The target was ribonuclease CL2 from chicken (Gallus gallus): ETRYEKFLRQHVDHPRTLGLMGHRYCAVMLARRQVTAPGRPCKPSNTFVHAPAEDLVATCTRPADATGFHSTSTPMDITACRLRGGDTRPPCNYRARQLHHHVRVSCLDGLPVHLAGTHAS

The starting binder was a nanobody (VHH): EVQLVESGGGVVQPGGSLRLSCAASGFPIELFSMSWVRQAPGKGPEWVSWISDIFRDTFYADSVKGRFTISRDNSKNTLYLQMNSLRPEDTALYYCATDSDDLEDVLSSSQGTLVTVSS

Folding the sequences together gives this model.
Amino acid sequence: ETRYEKFLRQHVDHPRTLGLMGHRYCAVMLARRQVTAPGRPCKPSNTFVHAPAEDLVATCTRPADATGFHSTSTPMDITACRLRGGDTRPPCNYRARQLHHHVRVSCLDGLPVHLAGTHAS
Amino acid sequence: EVQLVESGGGVVQPGGSLRLSCAASGFPIELFSMSWVRQAPGKGPEWVSWISDIFRDTFYADSVKGRFTISRDNSKNTLYLQMNSLRPEDTALYYCATDSDDLEDVLSSSQGTLVTVSS
Repeated sequence: ETRYEKFLRQHVDHPRTLGLMGHRYCAVMLARRQVTAPGRPCKPSNTFVHAPAEDLVATCTRPADATGFHSTSTPMDITACRLRGGDTRPPCNYRARQLHHHVRVSCLDGLPVHLAGTHAS
Repeated sequence: EVQLVESGGGVVQPGGSLRLSCAASGFPIELFSMSWVRQAPGKGPEWVSWISDIFRDTFYADSVKGRFTISRDNSKNTLYLQMNSLRPEDTALYYCATDSDDLEDVLSSSQGTLVTVSS
């Protein structure tokens, strides 16, 4: 698996998977995308972006900011999944927030390989 | 240049305390979720503690809850882990990290700071 393929697996869900709401979205999707798995510790934070992968790839052609990251020119729908306190062993309990944020990425060879964060404007 | 530099590790007796620091340069830490990860000798890595960018909540693994405290000082652009009542099983390399990357990315991105708890 390339770093770009891992980025897509962990962070891109477009169009947004239907039939899952709130914290159940996070619980199911993190397992389905193998971000969490039986025998592995729960990841404290993961964000899913609900925009075409092409738009994230295009962001790598924009100038990097002073910190070396590339931000999307327009905000995107995202689901922010954040582990609730307690045990890092499965089953993993997440809080979910639907947001409309710019996405910041690191790029390698013109492809996004790391989701560095998001911001409102 | 974006960097995270861990410090504050050392050798301590059981029941002792240490404070780990993670100095960030090149970006403001207040805009990111920040975490501490540790890897004990011969074991896989584990998440220890985490502070949210969005919810401003803190999280602790059950093995450290009540003993460890995560905090950050935005004016110094520094993340902290206060570790009290240390136990031999807390012996590990400790790493700080931004954001939603997985454990393999964290371990490959820095050297960490070593904490050894021995009687």

The site ran from a target helix carrying K6, Q10 and H11, past the R40–P44 loop, and across strands bearing R82, R95, R97, R104 and H114–A116. It was rich in positive charge, with an uncharged patch on the loop holding T67 and F69. Numbering is sequential along each chain and follows no antibody scheme. All structures and binding effects here were computed rather than measured, so they could be mistaken.

## Round 1: S100D and E104D

With S100D and E104D in the binder's CDR3 loop, predicted affinity stayed near the baseline (the best design so far, here the starting one). S100 had only grazed target H11, K43 and L115, and E104 had brushed target R40. Aspartates looked plausible beside these mostly basic residues, but the variant could not be placed reliably, so its contacts were unknown. Neither edit was kept.

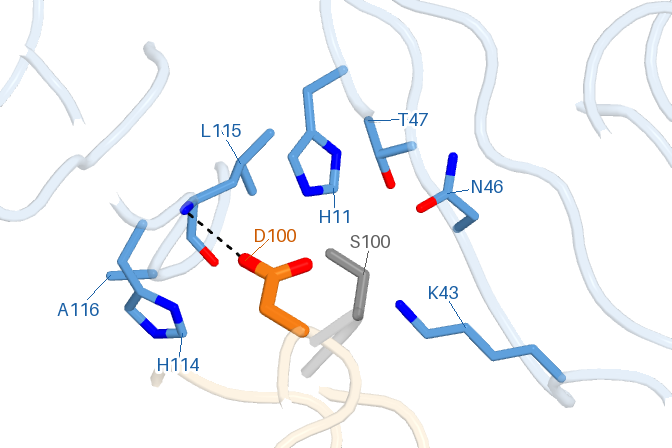
S100D near target H11, K43 and L115, with the old side chain gray, the new one orange and target residues blue. Throughout, dashed lines are the polar contacts of just the one model drawn; a bond that most other predictions lack is treated as absent in the text.

## Round 2: F27T, S100Y and D102E

As for F27T in CDR1 with S100Y and D102E in CDR3, predicted binding was essentially unaffected. F27 and S100 had made only marginal contact, while D102 had formed a salt bridge with target K6 and a hydrogen bond to Q10. Glutamate retained the charge, but the pose was too uncertain to show whether those links survived. The baseline stood.

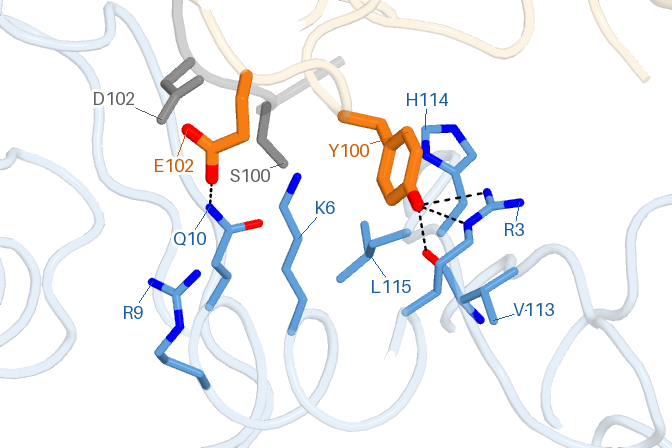
S100Y and D102E near target K6, Q10 and L115, with the old binder overlaid on the new pose.

## Round 3: P28T

Computationally, the binder carrying P28T in CDR1 bound comparably to the baseline. Neither proline nor threonine touched the target consistently. The pose shifted, bringing the binder's N-terminus against target T67 and breaking the salt bridge from binder D53 to target R82. Gains and losses may have cancelled, and the edit was dropped.

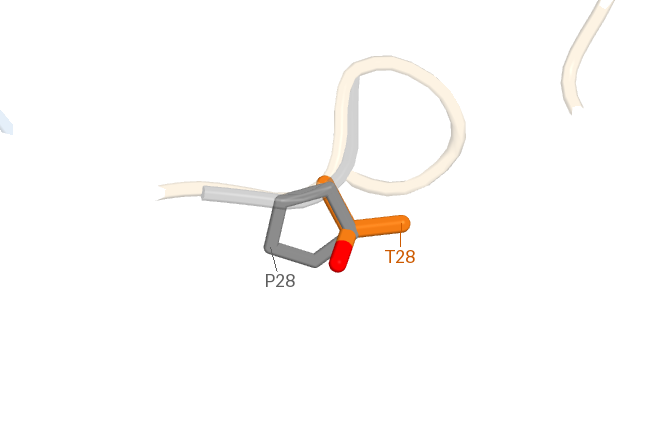
P28T with the old binder overlaid on the new pose and no target residue close enough to draw.

## Round 4: P28T and L31G

With P28T and L31G together in CDR1, the binder was predicted to hold the target much as the baseline did. Neither position had been in steady contact, and now T28 merely skimmed target T67, as G31 did target T118. Elsewhere, binder D57 gained salt bridges to target R82 and R97 while binder I54 and F55 lost packing, apparently an even trade. The pair was not kept.

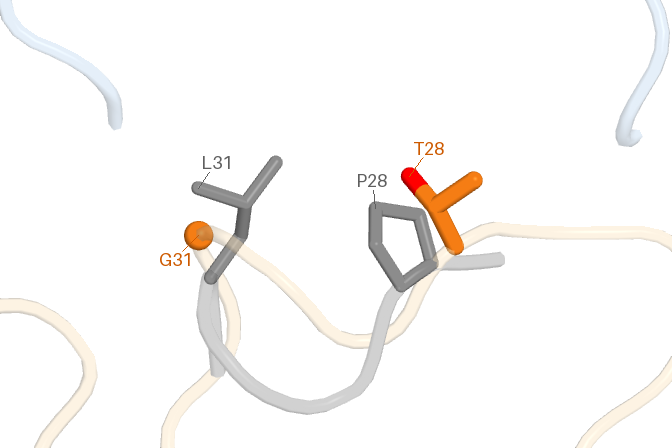
P28T and L31G, with no target residue near enough to show.

## Round 5: T58D, S100D and E104D

In the variant combining T58D in CDR2 with S100D and E104D, the modelled interaction was strengthened. T58 had made no lasting contact, whereas the backbone of D58 hydrogen-bonded to target R82. Unlike the loosely placed serine, D100 rested against target H11 and formed hydrogen bonds with K43 and the L115 backbone. D104 turned a glancing contact with target R40 into a salt bridge.

Round 1 had tested the same design without T58D, so that edit made the difference in this combination, though it may have needed the others. Extra negative charge plausibly helped seat the binder on a basic surface. All three edits entered the baseline.

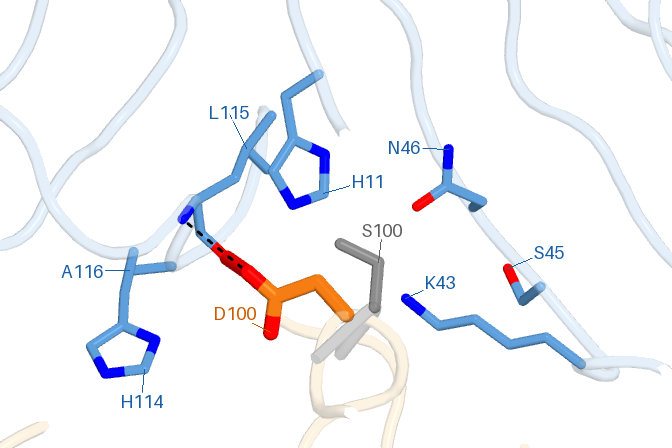
S100D among target H11, K43, H114 and L115.

## Round 6: L31Q

Predicted affinity with L31Q in CDR1 showed no real departure from the baseline. Leucine had lightly touched target R104 and G117, and glutamine hydrogen-bonded to R104. Binder F55 and F59 lost some packing, however, and an exposed hydrogen bond often earns little because it replaces one to water. L31 stayed.

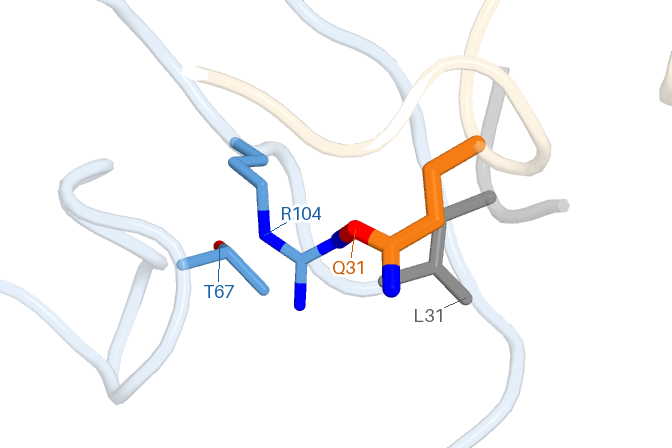
L31Q beside target T67 and R104.

## Round 7: D100L

As for D100L in CDR3, computed binding was about the same. Leucine kept the hydrogen bond from its own backbone to target K43 but gave up the aspartate's contacts with H11 and L115. Its binder neighbours may have compensated, since D99 now leaned on target H114 and D101 bonded to target H11. The charge at position 100 therefore seemed dispensable, although D100 remained in the baseline.

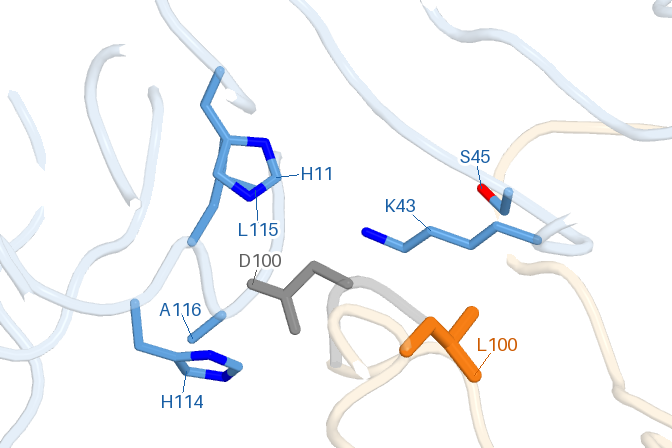
D100L near target H11, K43 and L115.

## Round 8: D58N, D100A and D105G

Computationally, the binder carrying D58N in CDR2 with D100A and D105G in CDR3 bound far less favorably than the baseline. D58 had engaged target R82, D100 had sat among target H11, K43 and L115, and D105 had paired with target K6. No dependable pose emerged for the variant. Stripping three negative charges from a binder facing a basic site was a likely cause, but no single edit could be blamed. All were discarded.

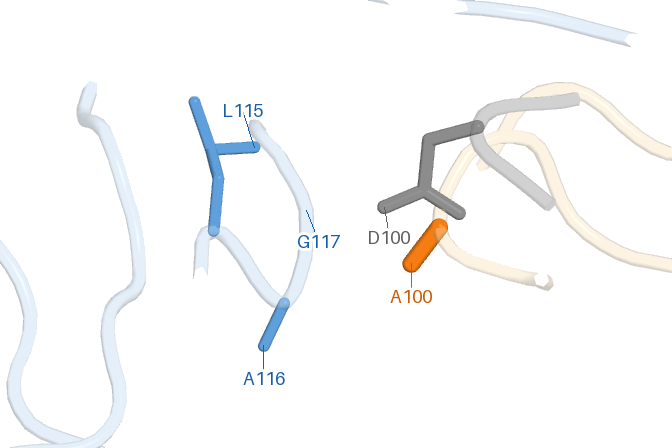
D100A near target L115, A116 and G117, with the old binder superimposed on the new pose.

## Round 9: F32V

With F32V in CDR1, the binder was predicted to grip the target more tightly. Phenylalanine had lain against target A116, whereas valine settled against target F69. The smaller side chain still offered a hydrophobic surface to that aromatic ring and may have let the loop fit more comfortably. V32 joined the baseline.

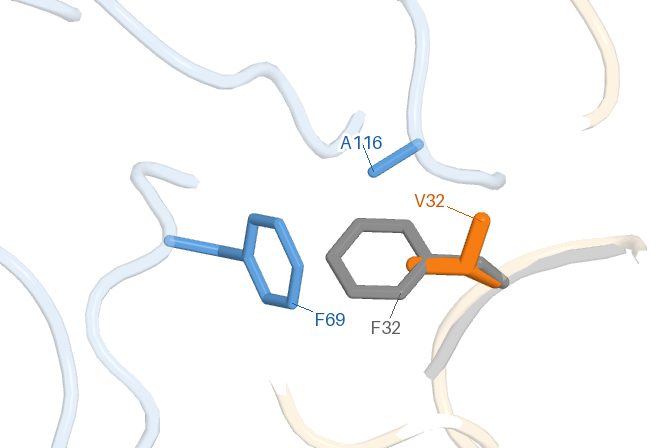
F32V with target F69 and A116, the old binder overlaid on the new pose.

## Round 10: L31G and D102Q

In the variant with L31G in CDR1 and D102Q in CDR3, the predicted interaction grew stronger. L31 had pressed against target T67 and R104, while glycine only brushed R104, A116 and G117. Q102 gave up the aspartate's salt bridge to target K6 but still lay against it, and reached the backbone of target Q34 with a hydrogen bond.

Less bulk in CDR1 or the longer, neutral amide in CDR3 could have helped. The edits were not separated on this baseline, and both were carried forward.

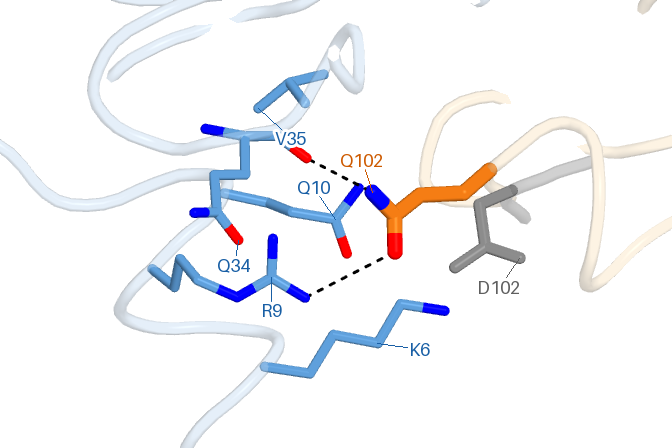
D102Q near target K6, Q10, Q34 and V35.

## Round 11: P28T

Predicted affinity with P28T improved on the baseline. Proline had by now come to rest on target T67 and F69. Threonine stayed against T67 and added a main-chain hydrogen bond with it, while binder S33 paired backbone to backbone with target A116.

Replacing proline frees a backbone NH and relaxes the loop. The same edit had made no clear difference in rounds 3 and 4, so it probably helped only once other changes had brought this part of CDR1 against the target. T28 was kept.

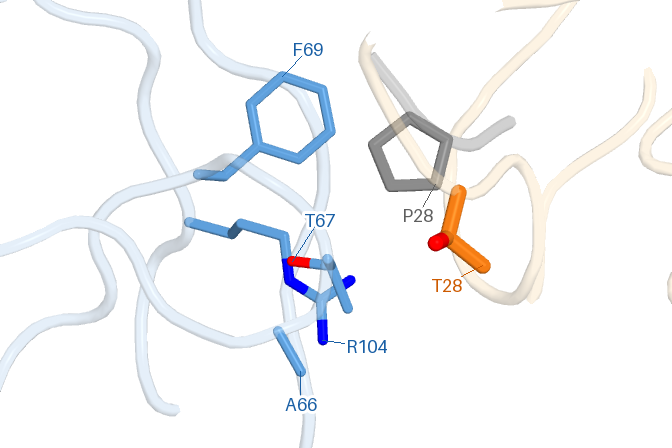
P28T beside target A66, T67 and F69.

## Round 12: D101E

When it came to D101E in CDR3, predicted binding suffered. Aspartate had scarcely reached target K43, whereas the longer glutamate formed a salt bridge with it and a hydrogen bond to H11. Meanwhile, binder T28 and S33 lost their main-chain bonds, V32 left target F69, and binder D62 sat near the like-charged target D87. The local gain may have cost fit elsewhere, though the contacts did not establish that. D101 stayed.

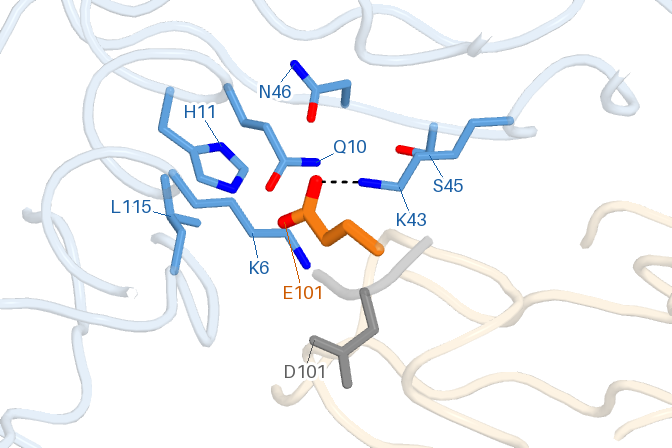
D101E near target Q10, H11 and K43.

## Round 13: D105E

Computationally, the binder carrying D105E in CDR3 bound about as well as the baseline. Either acid formed the salt bridge with target K6, suggesting that the flexible lysine tolerated both lengths. The CDR1 contacts lost in round 12 disappeared here too without a penalty, so their loss alone could not explain that decline. D105 was retained.

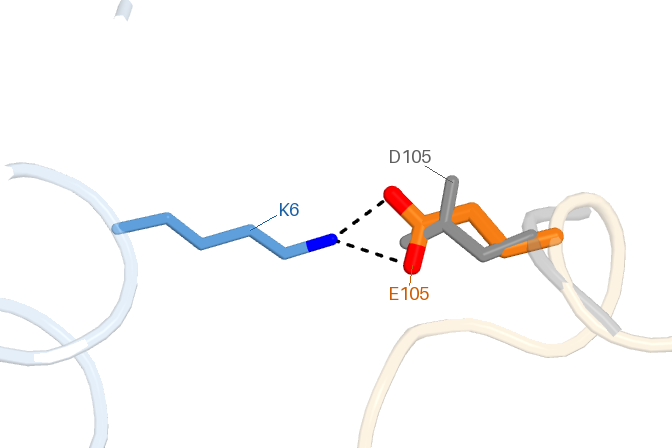
D105E beside target K6.

## Round 14: V32F

With the CDR1 reversion V32F, the binder was predicted to hold the target far more loosely. Valine had rested on target F69, and phenylalanine spread across F69, R104 and A116. Binder T28 came away from target T67, however, and S33 lost its backbone bond to target A116. Together with round 9, this suggested that the large ring kept the loop from seating well despite touching more residues. V32 stayed.

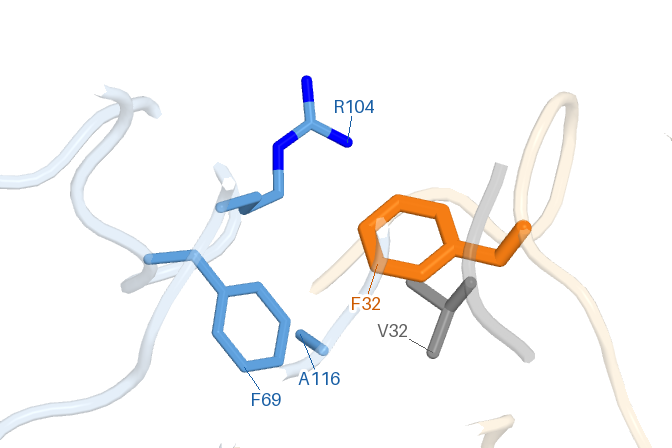
V32F among target F69, R104 and A116.

## Round 15: F59M

In the F59M variant, edited just past CDR2, the modelled interaction was preserved. Phenylalanine had covered target P44, R82, L83, G86 and T88, while methionine met R82 and G85. Binder W50 picked up target L83 and T88, which may have made up for the missing ring and some lost CDR1 contact. The baseline kept F59.

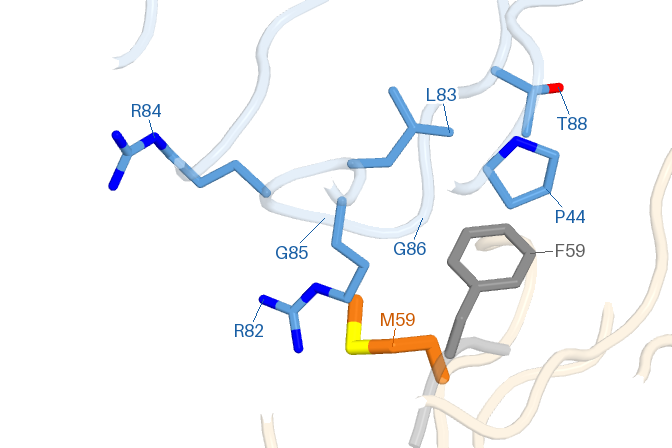
F59M near target P44, R82, G85 and T88.

## Round 16: G31L and D100S

Predicted affinity with the reversions G31L in CDR1 and D100S in CDR3 fell far below the baseline. The glycine backbone had hydrogen-bonded to target R104. Leucine instead lay against target T67 and R104, and binder T28 lost its packing on T67. Serine, like aspartate, contacted target H11, H114 and the L115 backbone.

Since position 100 had tolerated leucine, crowding at position 31 was a reasonable suspect, but the edits were not tested apart. Neither was kept.

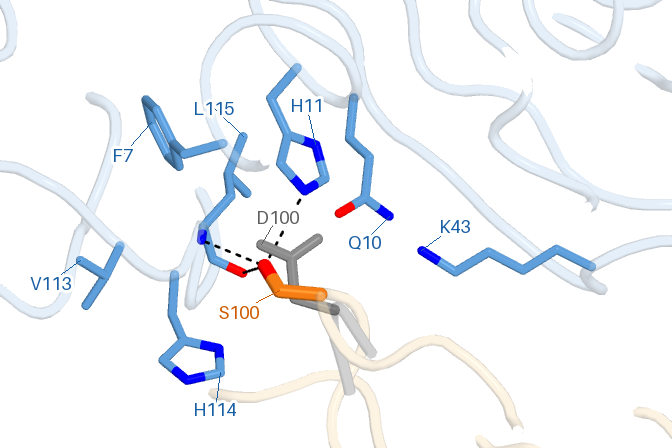
D100S near target H11, H114 and L115.

## Round 17: F27T, W50V and D99T

As for F27T in CDR1, W50V at the edge of CDR2 and D99T in CDR3, predicted binding suffered badly. F27 had leaned on target F69, whereas T27 met target T67. W50 had covered target K43, P44 and S45, while valine hardly reached R82. Position 99 was peripheral before and after, and the overall pose shifted. Losing the broad tryptophan surface was a plausible cause, although the other edits could have contributed. The baseline was unchanged.

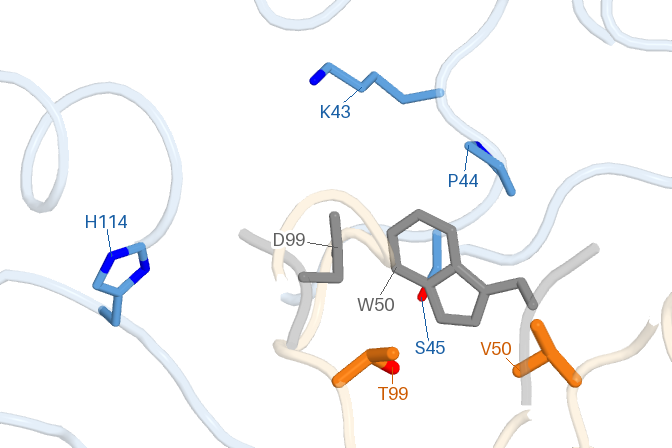
W50V and D99T near target K43, P44, S45 and H114.

## The final design and what the target favors

The best design overall came from round 11: EVQLVESGGGVVQPGGSLRLSCAASGFTIEGVSMSWVRQAPGKGPEWVSWISDIFRDDFYADSVKGRFTISRDNSKNTLYLQMNSLRPEDTALYYCATDDDQLDDVLSSSQGTLVTVSS

It carried P28T, L31G, F32V, T58D, S100D, D102Q and E104D. It was predicted to bind far better than the starting nanobody, with moderate confidence in the modelled interface.

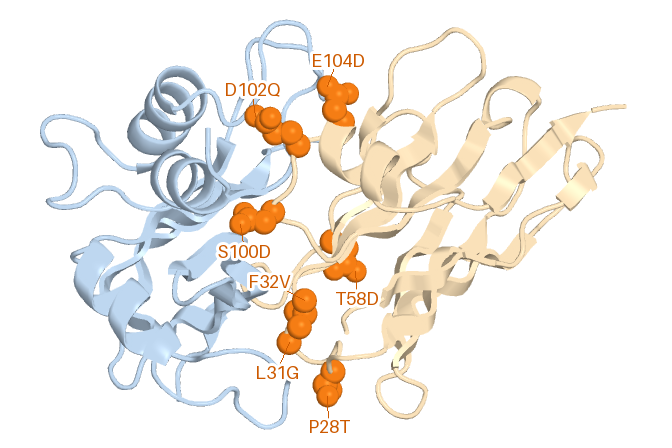
The final complex, with the target pale blue, the binder pale orange and side chains that differ from the start as orange spheres.

The predictions favor an acidic binder face against this basic site, with binder D57 paired to target R82 and R95, D104 to target R40, and either acid at 105 to target K6. They also favor aspartate at 58, at least alongside D100 and D104. Charge is not needed everywhere, since position 100 tolerated leucine and the neutral Q102 bonded to the backbone of target Q34 and V35.

In CDR1, they favor compact residues that let the main chain approach the target: threonine at 28 beside target T67, valine at 32 against target F69, and probably glycine at 31. Broader packing comes from binder W47 and W50 over target K43 and P44, and from binder F55 and F59 around target R82, with methionine acceptable at 59. W47, F55 and D57 were never edited, so their roles rest on contacts alone.

The predictions argue against phenylalanine at 32 and glutamate at 101, even though each added local contacts. With less certainty about the individual edits, they also argue against removing several acids at once, restoring leucine at 31 together with serine at 100, and shrinking W50 alongside F27T and D99T.